Substitutions in a minibinder against TsaE

The target was the tRNA threonylcarbamoyladenosine biosynthesis protein TsaE from Acidobacteriota.

Target sequence: MTESETQTTRSEAETGAVGRDVAKTLGSGSVVLLSGDLGVGKTAFVRGMAEGLGIDPADVSSPTFTLVQEYRGGRLPLYHVDLYRLKSIEVPDLGLDEITLAGGVTAIEWPDRLPRPFAGAITVRIEHVDASTRTISIE

Starting binder sequence: MSEEERPEESAREFLAFLEEEGLIGASLDAIVEGYARRQGRELSPLMSRLFKRQVRRLARILARMAAQ

Modelled complex:
């Protein structure tokens, strides 16, 4: 039905709330692609997604050298992937196919590193407006 | 920033993890156990496989960096 939705948020908590509402609608195998500059709120959005799945949002932090984190305790596992540290040629070796088939929800930060689109993925773009304000576009 | 610098950044983060946990020179299994301890829970079989793959990759990068 709706192919694109845009919202304005005025805090990390509000950005998280958008992620929570999105995650409440997601089923097994769902993929969410999170675009936006460093520090824009992608991890706050993922923290909200965890909350929407019933996972403790305090467990969520950006993956570092591990590239992937798994969060459990809710209705579905949440796989949190950050492609920032990979060369594009290395992405096929990460095991994204295994992750997306594991039966949870997958959130991917920095999806422009992907060698090709994920069919059926939800694309979320978070953009700065000012120090505390963002726009969030969901397609 | 070049794509070459991003793998080295990950390798430096991995080395910092090893130093913090006292795992320099440890076996792969000990590194997995140390990481699970830091997470406060065991890794699922899927996550354990992916973690080991990443550790092997980062060890190769660290070896390359040390040879320069």
């Amino acid at each position: 039905m709706t192919e694109s939705e845009t919202q304005t948020t005025r805090s990390e908590a509000e950005t998280g709330a958008v992620g929570r509402d999105v995650a409440k609608t997601l089923g097994s195998g769902s993929v969410v692609l999170l675009s936006g500059d460093l520090g824009v709120g992608k991890t706050a959005f993922v923290r909200g997604m965890a909350e929407g799945l019933g996972i403790d949002p305090a467990d969520v932090s950006s993956p570092t050298f591990t590239l992937v984190q798994e969060y459990r305790g809710g209705r579905l596992p949440l796989y949190h992937v950050d492609l920032y540290r990979l060369k594009s040629i290395e992405v096929p070796d990460l095991g994204l196919d295994e992750i997306t088939l594991a039966g949870g929800v997958t959130a991917i930060e920095w999806p422009d590193r992907l060698p090709r689109p994920f069919a059926g993925a939800i694309t979320v773009r978070i953009e700065h407006v000012d120090a505390s304000t963002r726009t969030i576009s969901i397609e | 920033m070049s794509e070459e610098e991003r793998p080295e950044e990950s390798a430096r983060e991995f080395l910092a993890f090893l130093e913090e946990e006292g795992l320099i020179g440890a076996s792969l299994d000990a590194i997995v156990e140390g990481y699970a301890r830091r997470q406060g829970r065991e890794l699922s079989p899927l996550m354990s496989r992916l973690f080991k793959r990443q550790v092997r990759r980062l060890a190769r990068i660290l070896a390359r960096m040390a040879a320069q």

Nothing here was measured; all structures and binding outcomes are computed predictions.

The first variant changed F to Y at position 17 and Q to E at position 54. Within the binder, this pair greatly decreased predicted affinity. Y17 still lay against target F65, but E54, in helix 3, lost the hydrogen bond Q54 had made to the F65 backbone. A carboxylate cannot donate to a backbone carbonyl, which may have mattered, as may the added hydroxyl at 17.

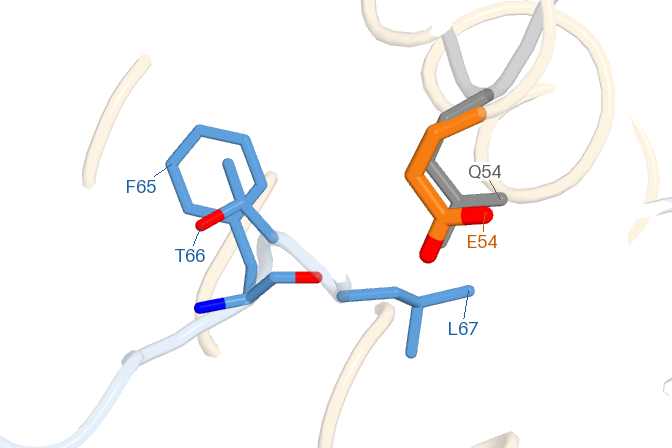
Q to E at binder position 54, with the old side chain gray, the new one orange, and target F65, T66 and L67 blue. These views use one predicted model apiece and draw its polar contacts as dashes; the text goes by what most predictions agree on, which may be fewer bonds.

Predicted affinity following S to K at position 10 and Y to F at position 35 turned out lower. K10, in helix 1, gained a salt bridge to target E90 and a hydrogen bond to the target R85 backbone, while binder residues 35 and 39 lost their hydrogen bonds to target Q69. A long lysine may have fitted poorly beside R85 despite its new contacts.

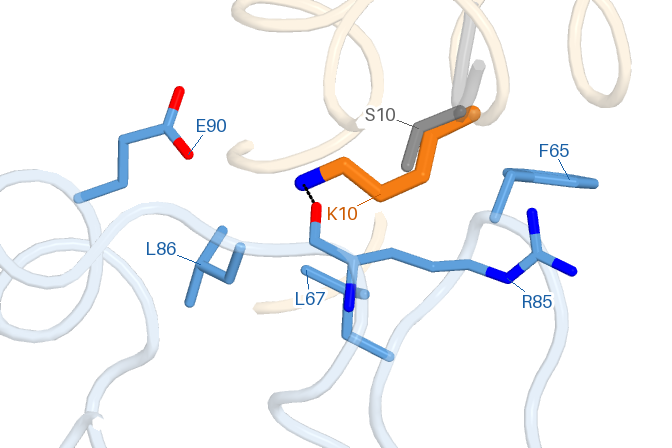
S to K at binder position 10, with target F65, L67, R85, L86 and E90.

In silico, the variant with L to A at position 50 and R to F at position 57 declined in affinity relative to the running best. A50 hardly reached target I99, which the leucine had covered. F57 rested on target L86 and E90 but gave up the salt bridge to E90. Either loss along helix 3 could have been responsible.

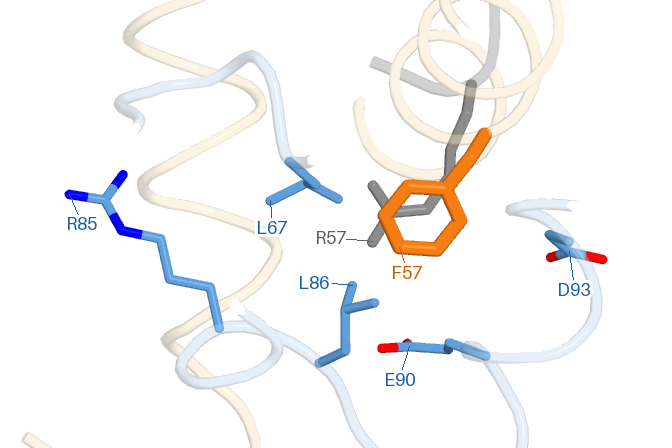
R to F at binder position 57, with target L67, R85, L86, E90 and D93.

E to K at position 3 and R to Y at position 49 yielded a looser predicted binder. E3 had lain against target K87, whereas K3 only grazed K87 and R113, and Y49 lost the arginine's salt bridge to target E98. Both substitutions plausibly worsened the charge match.

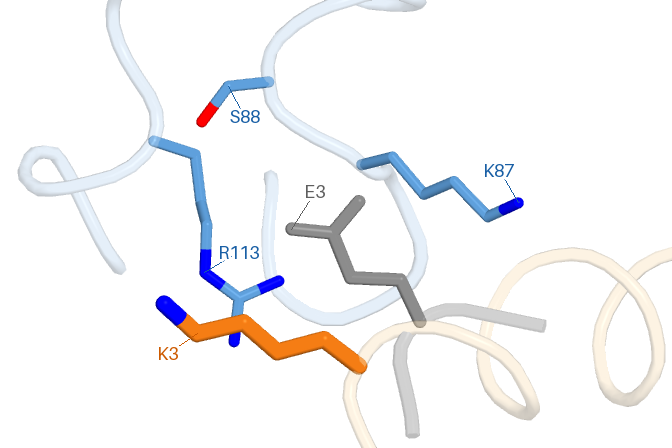
E to K at binder position 3, with target K87, S88 and R113.

Changing E to D at position 4 and S to A at position 44 decreased computed affinity. D4 formed a salt bridge with target K87, which E4 had only brushed. A44, in the loop before helix 3, lacked the hydroxyl that had bonded to target E70, and that loss may have outweighed the gain.

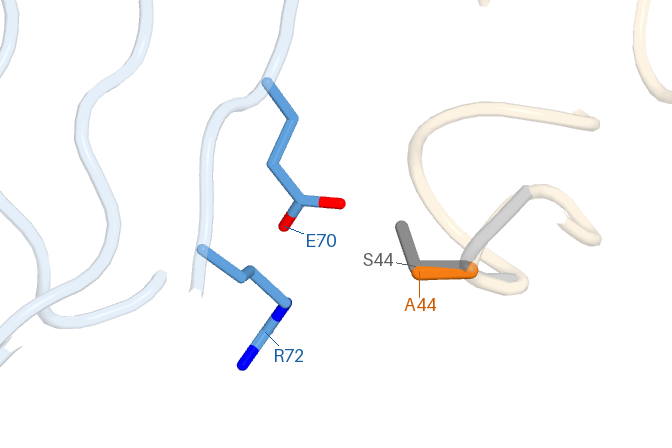
S to A at binder position 44, with target E70 and R72.

After E to Q at position 13 and S to K at position 44, modelled affinity was lower. Q13 kept the hydrogen bond to the target F65 backbone but lost the salt bridge to target R85. K44 lost the bond to target E70 and placed its positive charge beside target R72. Both positions seemed sensitive to charge, though their effects were not separated.

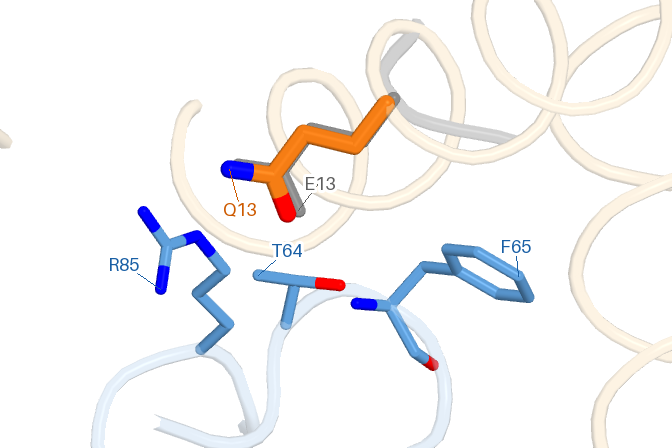
E to Q at binder position 13, with target T64, F65 and R85.

With E to G at position 3 and E to N at position 13, predicted affinity fell below the running best. G3 had no side chain to lay against target K87. The shorter, neutral N13 only skimmed target T64, F65 and R85, losing the hydrogen bond and the salt bridge. Helix 1 probably benefited from glutamate's reach and charge.

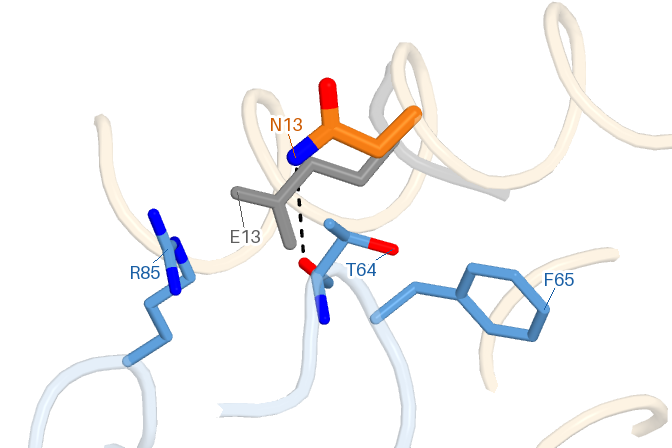
E to N at binder position 13, with target T64, F65 and R85.

R to D at position 6 and F to N at position 14 gave a far looser predicted binder. R6 had leaned on target Y84 and R85, and F14 on target F65. The variant could not be placed reliably, so its contacts were unknown. Removing large side chains from these surfaces was a plausible cause.

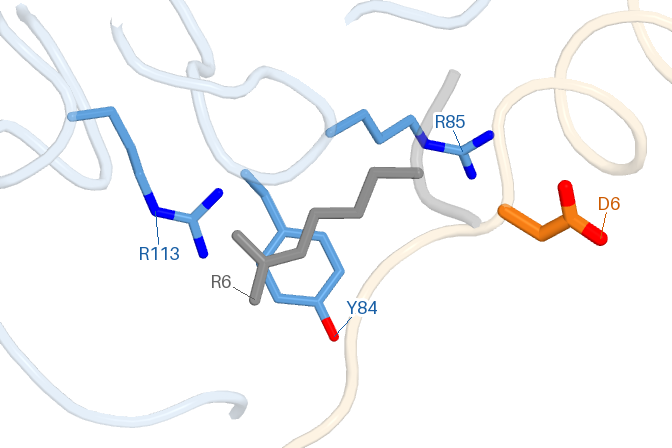
R to D at binder position 6, with target Y84, R85 and R113.

Substituting L to V at position 50 and L to F at position 58 reduced predicted affinity. V50 touched target V68 as well as I99, and F58 stayed against target F65. However, binder E13 and F51 lost contacts with F65, and binder R53 lost its bond to the target D93 backbone. The altered shapes may have disturbed the surrounding fit.

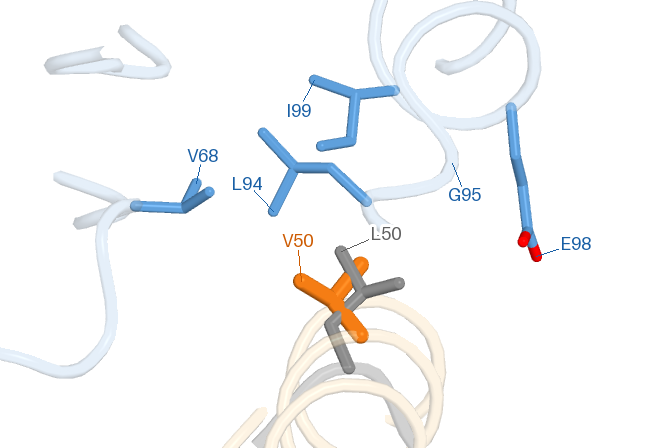
L to V at binder position 50, with target V68, L94, G95, E98 and I99.

Computed affinity following L to S at position 50 and F to R at position 51 came out much lower. S50 lost target I99. R51 hydrogen-bonded to target Q69 and the V68 backbone but left target F65. New polar bonds apparently could not replace the nonpolar surface in the middle of helix 3.

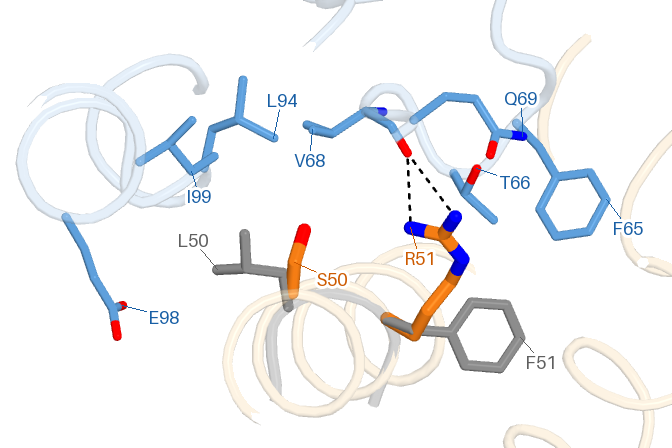
F to R at binder position 51 and L to S at position 50, with target F65, T66, V68, Q69, L94, E98 and I99.

In silico, E to G at position 13 with M to L at position 47 weakened binding relative to the running best. L47 kept methionine's contacts with target V68, E70 and Y79. G13 lost the bonds to target F65 and R85, and glycine also tends to destabilize helices, making it the likelier cause.

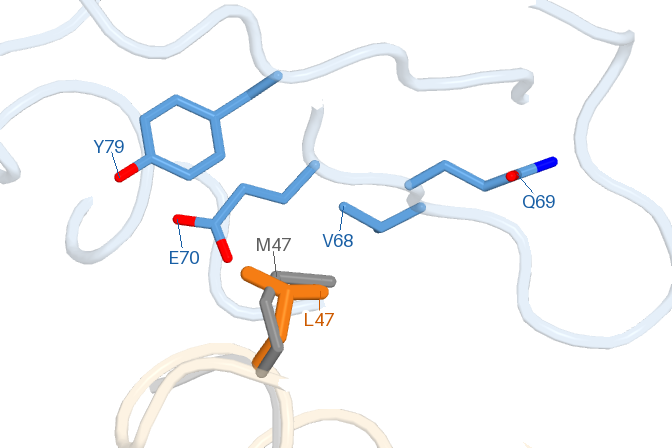
M to L at binder position 47, with target V68, Q69, E70 and Y79.

P to S at position 7 and S to A at position 10 yielded a tighter predicted binder. S7 still met target K87, and A10 still met target F65 and R85. Elsewhere, binder R57 gained contact with target L86, while binder E13 and Q54 no longer bonded to the F65 backbone. The contacts did not explain the gain, but removing a proline and adding an alanine may have steadied helix 1. Both substitutions were carried forward in the new running best.

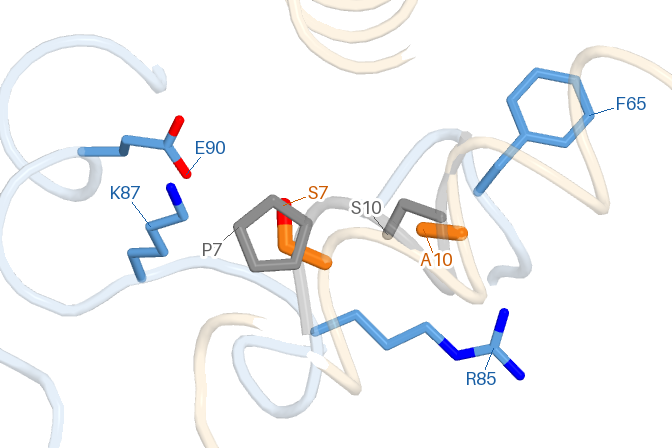
P to S at binder position 7 and S to A at position 10, with target F65, R85, K87 and E90.

Changing A to E at position 30 and Q to R at position 54 left predicted affinity about the same. Position 30, in helix 2, stayed clear of the target. R54 bonded to the target F65 backbone and added contact with T66, while binder R57 lost target L86, so gains and losses may have cancelled. Neither substitution was kept.

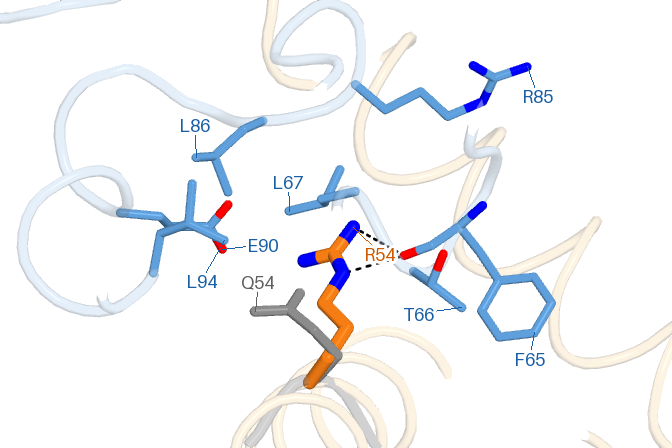
Q to R at binder position 54, with target F65, T66, L67, R85, L86, E90 and L94.

Modelled affinity after F to M at position 51 and L to K at position 58 was lower. M51 kept target T66 but lost F65. K58 stayed against F65 and bonded to its backbone, though it brought a charge next to the ring. The result suggested that F65 preferred the original hydrophobic neighbors.

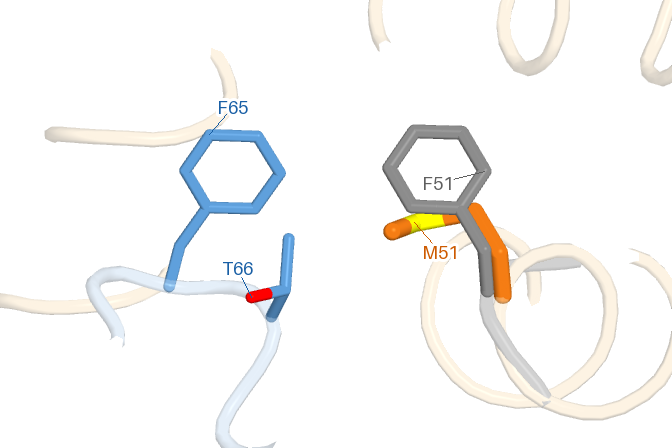
F to M at binder position 51, with target F65 and T66.

The variant with R to V at position 41 and M to Y at position 47 declined in computed affinity. R41, in the loop, had lightly touched the target around E70, and V41 made no lasting contact. Y47 bonded to the target V68 backbone but lost target Y79, perhaps because its rigid ring fitted less well than methionine.

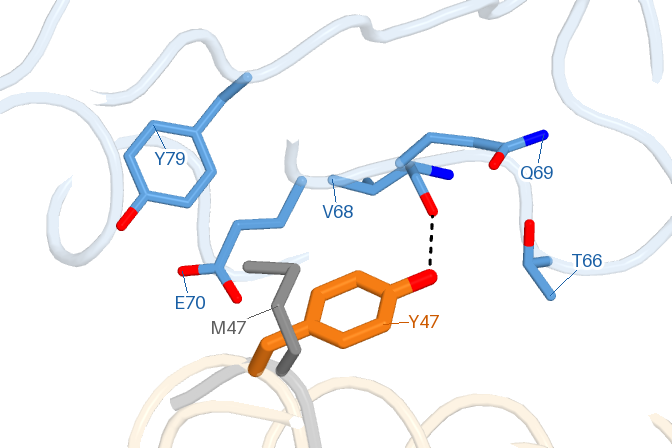
M to Y at binder position 47, with target T66, V68, Q69, E70 and Y79.

Y to Q at position 35 and Q to N at position 54 produced a binder predicted to be tighter. Q35 lost the tyrosine's hydrogen bond to target Q69 and only brushed target F65 and T66. The shorter amide of N54 bonded to the F65 backbone while staying against target L67. Binder E13 regained its own bond to that backbone, and binder R38 moved against F65 as F51 left it. This rearrangement may have explained the gain, though neither substitution was tested alone. Both joined the running best.

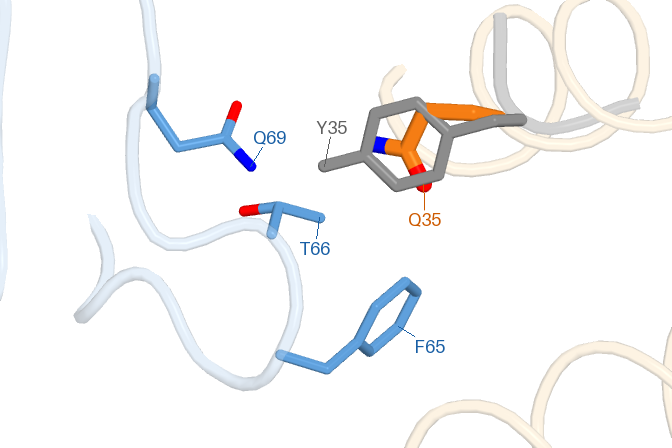
Y to Q at binder position 35, with target F65, T66 and Q69.

Substituting F to H at position 14 and L to M at position 50 sharply decreased predicted affinity. H14 remained against target F65, and M50 reached target L94 and G95 as well as I99. However, binder S7 lost target K87, and binder E13 lost its bond to F65 and its close fit against R85. The more polar histidine may have unsettled helix 1, although M50 could also have contributed.

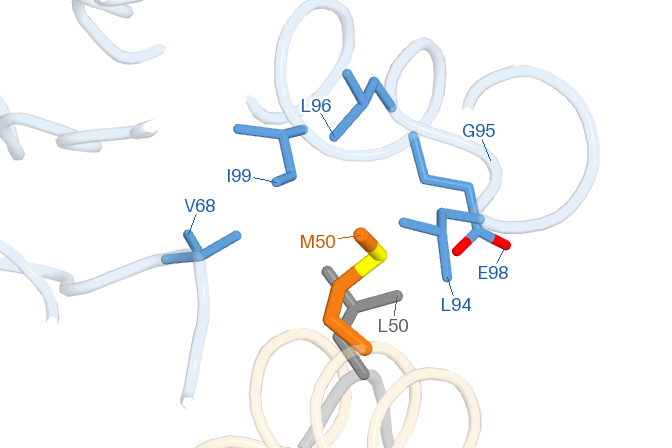
L to M at binder position 50, with target V68, L94, G95, L96, E98 and I99.

The best design overall carried S7, A10, Q35 and N54. Its predicted binding was far better than that of the starting design, and its interface was modelled with confidence.

Final binder sequence: MSEEERSEEAAREFLAFLEEEGLIGASLDAIVEGQARRQGRELSPLMSRLFKRNVRRLARILARMAAQ

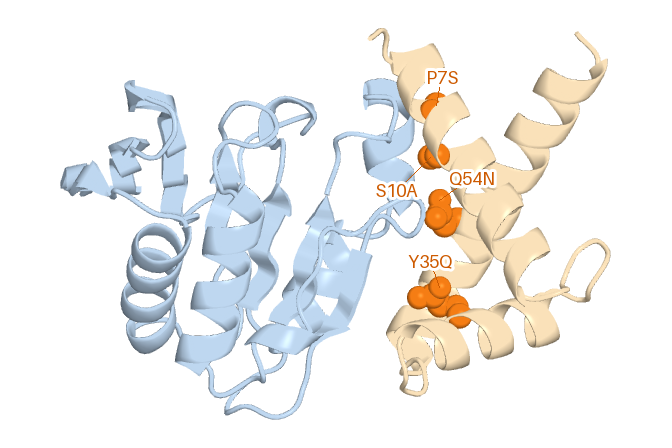
The whole final complex, with the target pale blue, the binder pale orange, and side chains that differ from the start as orange spheres.

Because substitutions came in pairs, preferences at single positions remained inferences. The predictions favored surrounding target F65 with hydrophobic binder residues F14, F17 and L58, with a small A10 beside it and a hydrogen-bond donor such as N54 at its backbone. Along helix 3, they favored M47 against target V68 and Y79, L50 against target I99, and F51 against target T66. Around this core, they favored binder E3 near target K87, E13 paired with target R85, R6 against target Y84, S44 bonded to target E70, and R49, R53 and R57 facing the target's acidic E98 and E90. Helix 1 fared well without its proline, and position 35 did not need an aromatic ring.

The predictions disfavored more polar residues at binder positions 14, 17, 51 and 58, an acid at 54, lysine at 3, 10 or 44, and every replacement tried for E13 or L50. Added hydrogen bonds or salt bridges did not rescue variants that gave up hydrophobic contact.